Q: The target is an Abi family protein from Pseudomonadota, with this sequence: MDRSNSNLHSLQAQNPASPPVIDDAALEAALSADRFGRYLAWAGGDRARALDLYALNIRLSEALYPSLQMLEVVLRNRIHAIMSEAIAPDWLLRDDTLLVPHQAMQIATAVSELGRDTKAPTPSGIVAALTFSFWTTMLGPSYENLWQTHLHRIGRRRDGKGLRRKDFSAPLTPIRILRNRIAHHEPVLSWNLPGHHQAMHRLTGWLSPGAATWCFTFDRFVAVCPSTRIGLLNN

The starting design is an 81-residue minibinder: SEDLEEIRENIEVIFSIIDVIDTRRDMVELLNDFAHFGKDLLDKEEYEELEREVKEIIEEPKSLPEMIERFKEVLRRLEEL

Modelled complex:
Amino acid sequence: MDRSNSNLHSLQAQNPASPPVIDDAALEAALSADRFGRYLAWAGGDRARALDLYALNIRLSEALYPSLQMLEVVLRNRIHAIMSEAIAPDWLLRDDTLLVPHQAMQIATAVSELGRDTKAPTPSGIVAALTFSFWTTMLGPSYENLWQTHLHRIGRRRDGKGLRRKDFSAPLTPIRILRNRIAHHEPVLSWNLPGHHQAMHRLTGWLSPGAATWCFTFDRFVAVCPSTRIGLLNN
Amino acid sequence: SEDLEEIRENIEVIFSIIDVIDTRRDMVELLNDFAHFGKDLLDKEEYEELEREVKEIIEEPKSLPEMIERFKEVLRRLEEL
């Protein structure tokens, strides 16, 4: 149909004078047969719908990233600030038994990784190298005493009233898992994404009202998320 | 007690997501997270049983559906404490 291919072959990408042909088998292989199989099941075997669901999963995962990133950054920085004031700036490097064994292993790994990169294991370097799960564990039941004495200061309700540790720990459990699934490019369409998005915003607002307000100005999740429930078969 | 109330609240959260967990990696993470939560909320004998049950679920069953059902059985038992 298009004559431009014959005139521009040296300066342009392959011309679509013939209609673009997408090899569905090659595309499915590129997307991983196991991963695509989930979308195909959700689509009841309809491949066109399965591709639409796959694309929707990408767009929703992208739209959740600002809320997830802001929550993670603010949470870790608030915990670090309170612990630095209450204990010491180098609280993560102390060899006392403050932290549960799993977290001590996470710190040792971070220190080892920094050493391999010839970086000093400074408090700020370790904070940046620790995973979200390290910080959410700081809000678990093992830390109720630390919450009562110090960590309660990481956040406040909008009316200035205090928070319980479990006001954070309960919503953070599914948020952490969801965040890890998104990081691994895994399907999330069956999750209560609107509910978790609302919780991310609420928690960020308790930790830093300014960060929450700012994040809301560029958060696209509400615009991207379908207004009706996503129809998933074989769920 | 407040400890048992918190474990029940955590169990409700887990039930809200357990059926959307579709990889072994995420299930193992959820199992371990729950065991860590239980350490300071359950008495010593009940925590030791929970720890054994979680280890068995992770090490013995091979299928994710079996892991889910065994975990649900543990959760239901703990709800009734």

How does it sit on the target?

A: The structures and binding outcomes here all come from computation, not measurement. On the binder's first helix, E6 and E9 form salt bridges with target R165 and K166, V13 and I17 rest against target P174, and V20 meets target S190 and W191. In the binder's loop, I21 also touches target W191, and D22 pairs with target R181.

On the binder's second helix, R25 pairs with target E186, D26 with target R181, and E29 and D33 with target R176. Binder L30 covers target I177, while binder F37, D40 and L41 gather around target P141.

Q: What does R to D at position 25 do?

A: It is predicted to be tolerated, with no real change in binding. Binder R25 hydrogen-bonds to target H184 and pairs with target E186, whereas the short aspartate keeps no lasting contact. Those interactions apparently add little. The starting design remains the current lead.

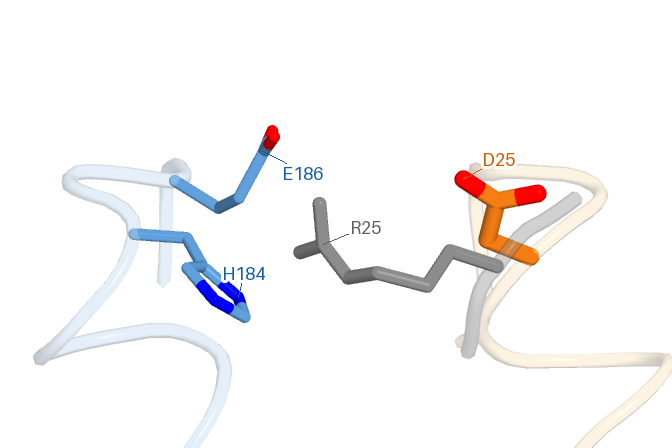
R to D at position 25 beside target H184 and E186, with the old side chain in gray, the new one in orange and target residues in blue. Dashes in these pictures mark polar contacts in a single prediction; the discussion ignores those that don't recur across predictions.

Q: And F to H at position 37?

A: This design is predicted to bind far better and becomes the current lead. Both rings lie against target P141, so the contacts don't explain the gain. A smaller, more polar ring may suit a surface that includes target S169 and T173. H37 is carried forward.

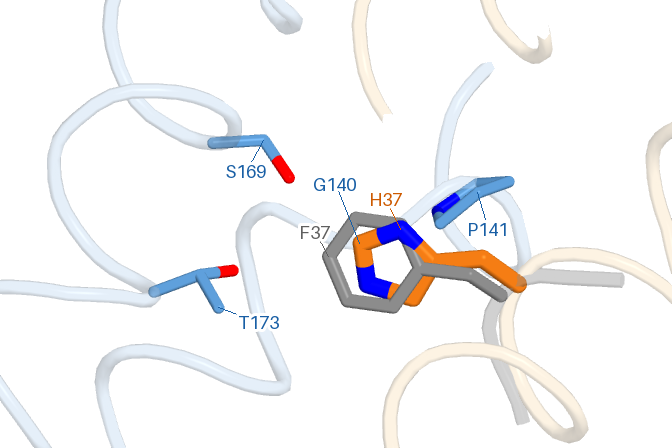
F to H at position 37, with target G140, P141, S169 and T173.

Q: What about E to Q at position 5, V to F at position 13 and T to G at position 23 together?

A: They are predicted to be severely damaging. In the current lead, E5 pairs with target K166, V13 fits against target A170 and P174, and T23 grazes target R181 and E186. The new design cannot be placed reliably on the target. Lost charge, crowding or a looser loop could each contribute.

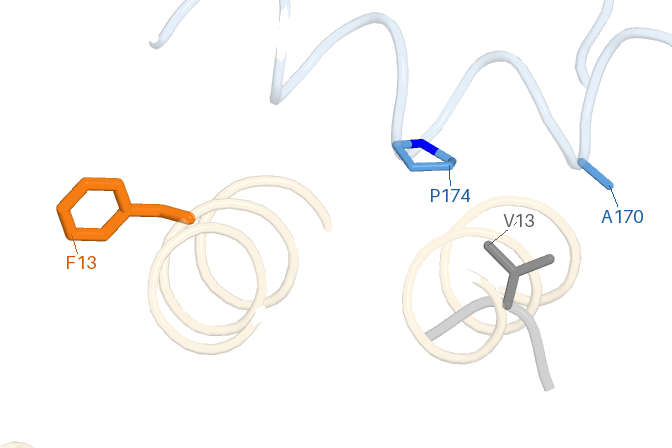
V to F at position 13, laid onto the earlier design's pose, with target A170 and P174.

Q: How does D to I at position 33 fare?

A: It underperforms badly in silico. Isoleucine cannot keep the aspartate's salt bridge with target R176, which may matter in this design, but no dependable pose emerges to show what happens.

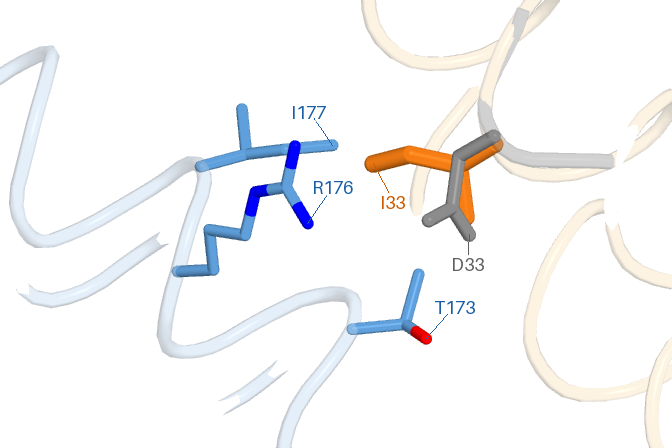
D to I at position 33, with target T173, R176 and I177.

Q: And L to F at position 41?

A: The mutation is predicted to destabilize the complex greatly. Leucine sits against target P141, while phenylalanine finds no stable partner. Binder I17 and D33 gain some packing, but binder E6 loses its salt bridge with target R165, and binder D40 its hydrogen bond to target S142. The larger ring seems to disturb the fit well beyond its own site.

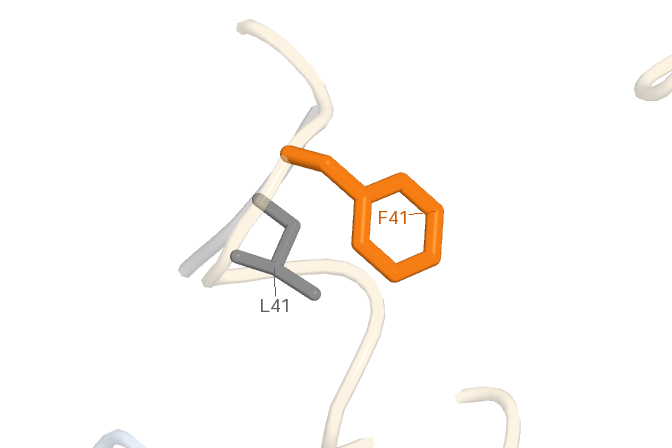
L to F at position 41, with the old binder laid onto the new pose and no target residue near enough to draw.

Q: Suppose we combine E to D at position 5, E to R at position 9 and E to R at position 29?

A: That design is predicted to bind much worse. The pose shifts, and the glutamates' salt bridges with target K166 and R176 disappear. Binder R9 touches target A170 but lies near the like-charged target R164, and binder R29 only brushes target N180. Positive charges probably suit this basic surface poorly, though the mutations' effects can't be separated.

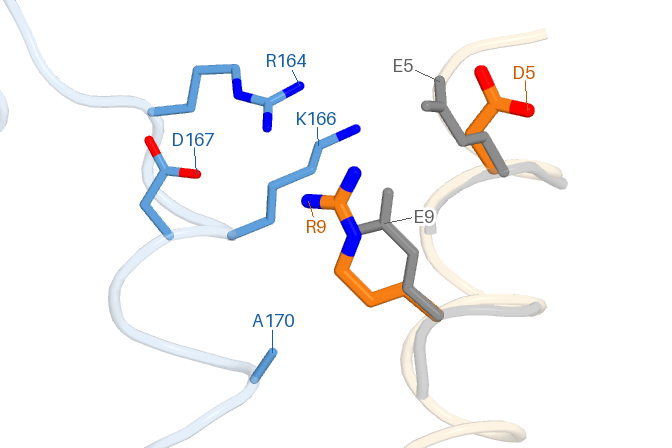
E to R at position 9 and E to D at position 5, with target R164, K166, D167 and A170.

Q: What happens with E to Y at position 5?

A: It underperforms the current lead in silico. The salt bridge with target K166 gives way to a glancing contact. Binder E2 pairs with that lysine instead, but apparently doesn't make up the loss.

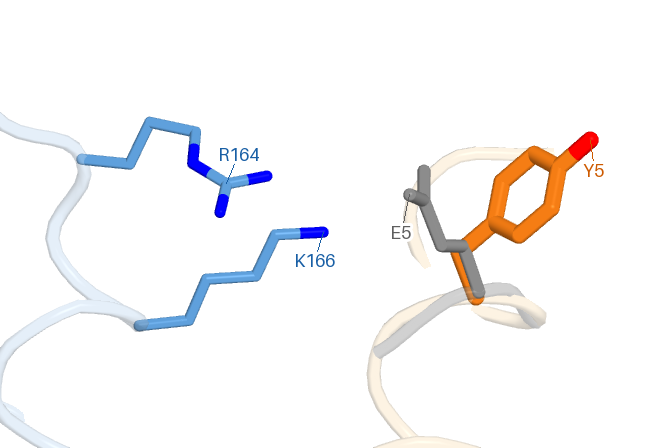
E to Y at position 5, with target R164 and K166.

Q: How about V to E at position 20, I to L at position 21 and R to E at position 25?

A: Together they are predicted to be highly damaging. Binder E20 and L21 both stay against target W191, and E20 trades valine's contact with target S190 for a hydrogen bond to the backbone of target N192. Binder E25 loses the arginine's hold on target H184 and E186. This design alone can't assign the blame.

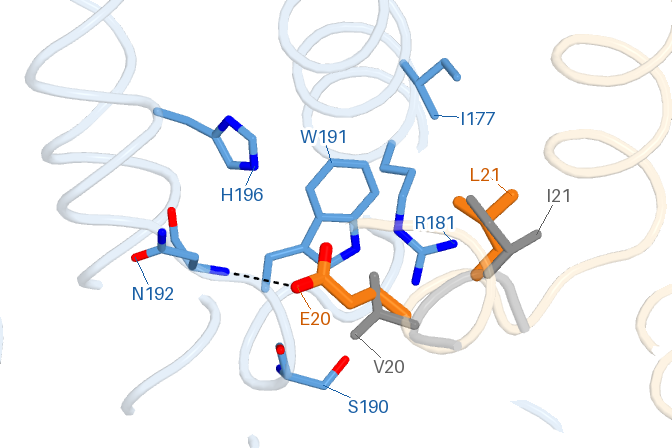
V to E at position 20 and I to L at position 21, with target I177, R181, S190, W191, N192 and H196.

Q: And V to E at position 20 by itself?

A: It is predicted to bind far worse, so this mutation suffices for a large loss. Glutamate still touches target W191 and gains a salt bridge with target R38 and a backbone hydrogen bond with target R181, but it leaves target S190. The new polar contacts probably don't repay putting a charge where valine fits snugly.

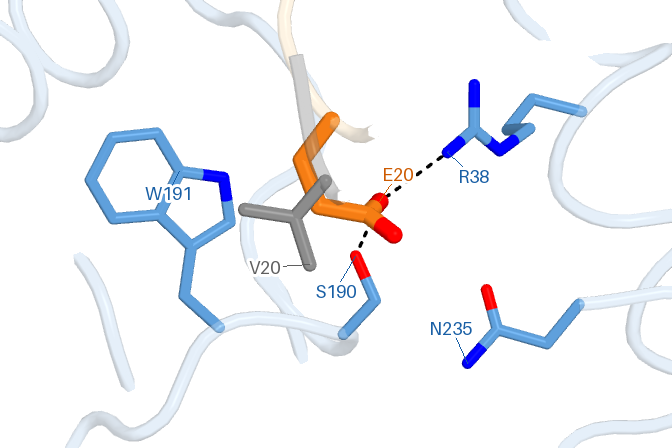
V to E at position 20, with target R38, S190, W191 and N235.

Q: What about I to L at position 21 by itself?

A: Predicted binding is essentially unchanged, and the current lead stays. Either side chain gives the loop a hydrophobic contact with target W191. Binder D22 comes near the like-charged target E186, at no evident cost.

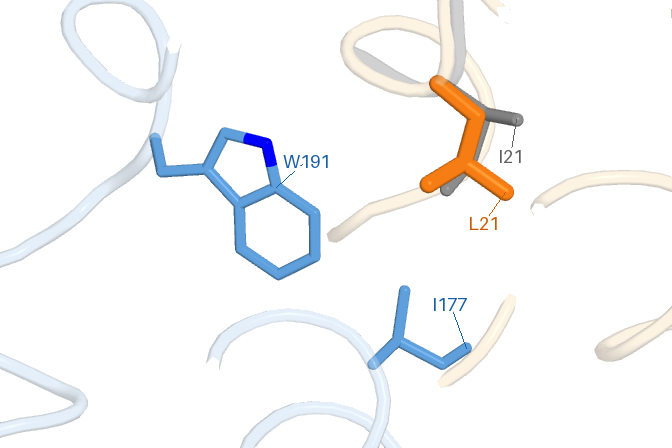
I to L at position 21, with target I177 and W191.

Q: What comes of V to L at position 20, D to Y at position 26 and D to I at position 40?

A: The combination is predicted to destabilize the complex severely. It removes the groups that pair with target R181 and hydrogen-bond to target S142, and enlarges the residue facing target S190 and W191. With no trustworthy pose, the cause stays open.

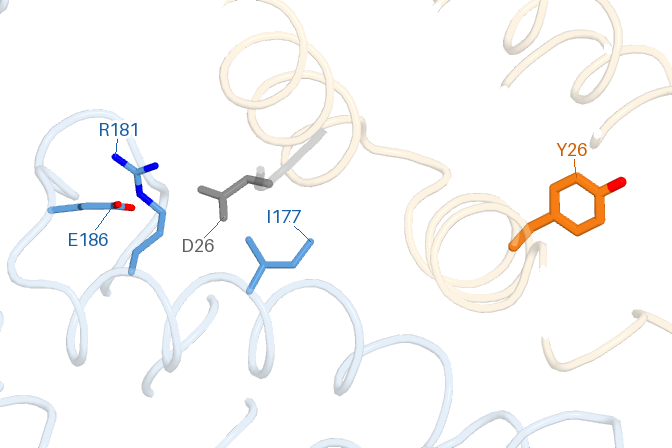
D to Y at position 26, laid onto the earlier design's pose, with target I177, R181 and E186.

Q: And E to Q at position 29?

A: This design is predicted to bind worse. Glutamate pairs with target R176 and hydrogen-bonds to target N180, while glutamine merely skims those residues and target I177. Since the size is similar, the charge likely helps hold this side chain in place.

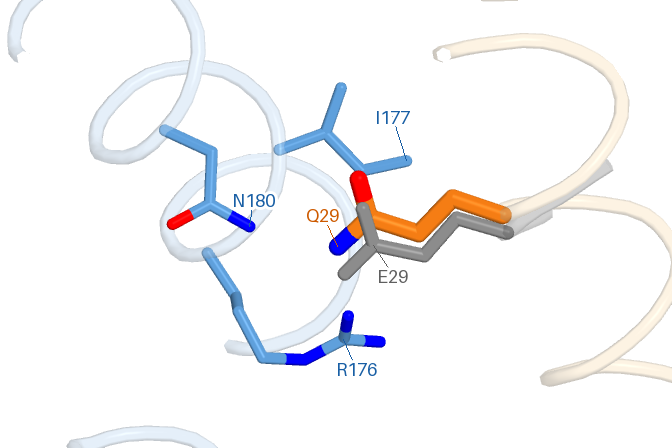
E to Q at position 29, with target R176, I177 and N180.

Q: How does V to A at position 20 compare?

A: It underperforms by a wide margin in silico. Alanine reaches target W191 but not target S190, and a new contact between binder I17 and that tryptophan doesn't rescue it. Taken with the glutamate result, this suggests that both valine's bulk and its nonpolar character matter.

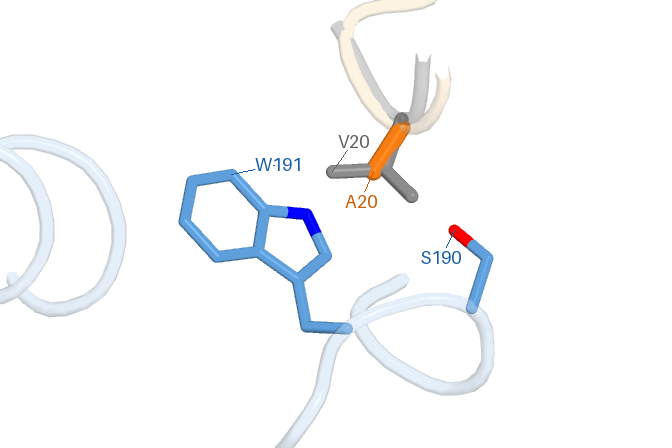
V to A at position 20, with target S190 and W191.

Q: What does E to Y at position 29 do?

A: It is predicted to be advantageous, and the design with Y29 and H37 becomes the current lead. Tyrosine replaces the salt bridge to target R176 with a hydrogen bond and lies against target I177. That pairing of polar and nonpolar contact, which glutamine doesn't achieve, may outweigh the packing lost by binder R25, D26 and L30.

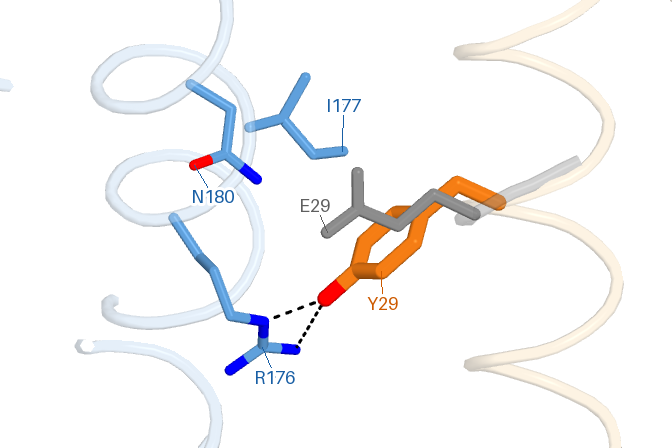
E to Y at position 29, with target R176, I177 and N180.

Q: And D to H at position 26?

A: The mutation is predicted to be very damaging. Aspartate touches target I177 and pairs with target R181, while the histidine design has no reliable placement. The salt bridge looks important, even with the acidic target E186 close by.

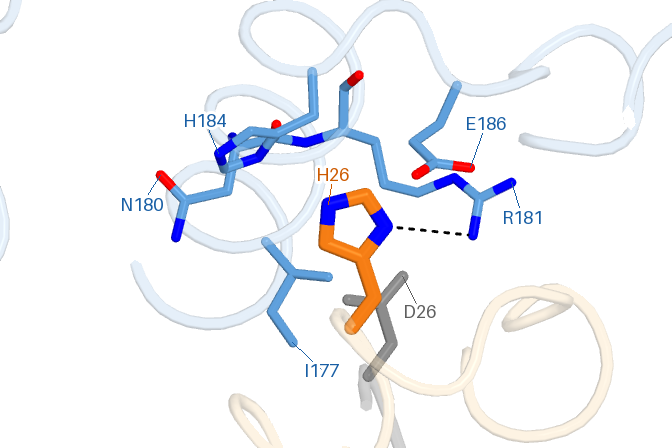
D to H at position 26, with target I177, N180, R181, H184 and E186.

Q: What about Y to E at position 29, D to I at position 33 and D to A at position 40?

A: This design outperforms the current lead in silico and replaces it. Binder E29 touches target I177 and hydrogen-bonds to target N180. Binder I33 exchanges a salt bridge for packing across target T173, R176 and I177. Binder A40 stays against target P141 and S142 without the old hydrogen bond. Elsewhere, binder V13, D26 and L30 gain packing, and binder E5 loses its salt bridge.

Only A40 distinguishes this design from the earlier one with D to I at position 33, so alanine is predicted to help greatly when I33 is present. Perhaps it lets the helix settle so that isoleucine fits.

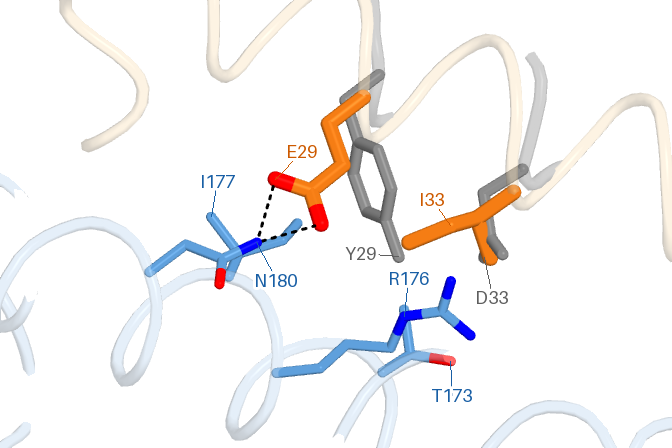
Y to E at position 29 and D to I at position 33, with target T173, R176, I177 and N180.

Q: How does E to D at position 29 fare?

A: It is predicted to be tolerated without gain, so the current lead keeps E29. The shorter side chain leaves target I177 and scarcely reaches target N180, while binder E5 regains its pairing with target K166. Either these effects offset each other or position 29 matters less beside I33.

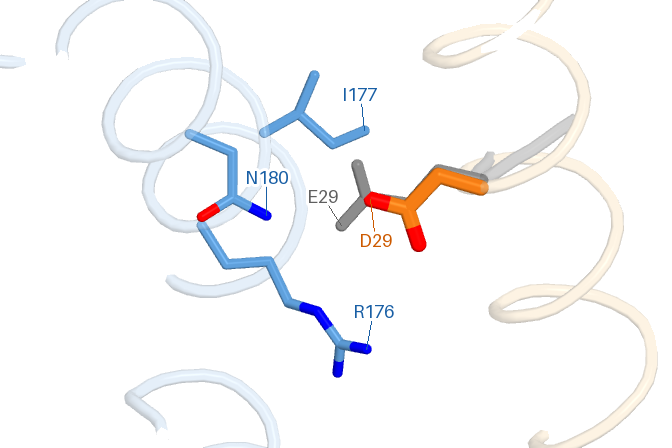
E to D at position 29, with target R176, I177 and N180.

Q: And V to A at position 20, D to E at position 26 and I to Q at position 33?

A: They are predicted to destabilize the complex. Binder A20 loses target S190, binder E26 keeps the salt bridge with target R181 but leaves target I177, and binder Q33 swaps packing for hydrogen bonds to target T173 and R176. Binder E29 and L30 also come away from target I177, although binder I17, I21 and H36 gain contacts. Alanine is a suspect given its earlier result, but the other mutations' shares are unknown.

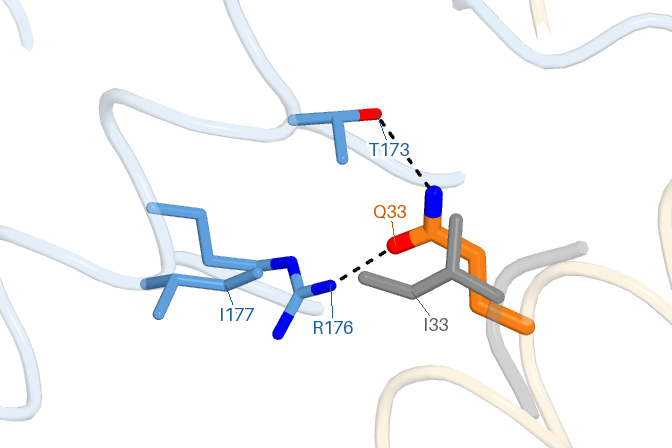
I to Q at position 33, with target T173, R176 and I177.

Q: Where does that leave things?

A: The best design overall carries D to I at position 33, F to H at position 37 and D to A at position 40. It is predicted to bind far better than the start, with a confidently modelled interface. Its sequence is: SEDLEEIRENIEVIFSIIDVIDTRRDMVELLNIFAHHGKALLDKEEYEELEREVKEIIEEPKSLPEMIERFKEVLRRLEEL

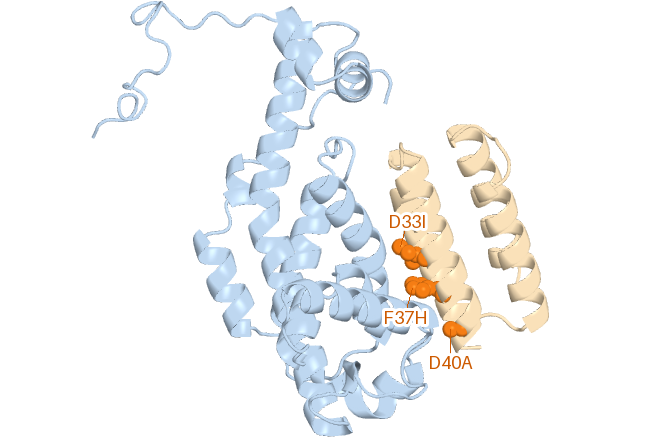
The whole final complex, with the target in pale blue, the binder in pale orange and the side chains that differ from the start as orange spheres.

Q: What does this target want from a binder?

A: The predictions favor acidic side chains facing its basic ones: binder E6 and E9 at target R165 and K166, binder D22 at target R38 and R181, and binder D26 at target R181. They also favor medium-sized hydrophobic residues, with binder V13 and I17 over target P174, binder L30 on target I177, and especially binder V20 against target S190 and W191. Binder position 21 accepts isoleucine or leucine.

Around target P141, the preferred binder residues are H37, A40 and L41. Binder I33 suits target T173, R176 and I177 when accompanied by A40. At binder position 29, tyrosine does best alongside D33, and either acid serves alongside I33. Binder R25 appears dispensable.

The predictions argue against alanine or glutamate at binder position 20, histidine at 26, glutamine at 29, tyrosine at 5, phenylalanine at 37 or 41, and I33 combined with D40. Positive charges facing the target's basic residues are probably best avoided too.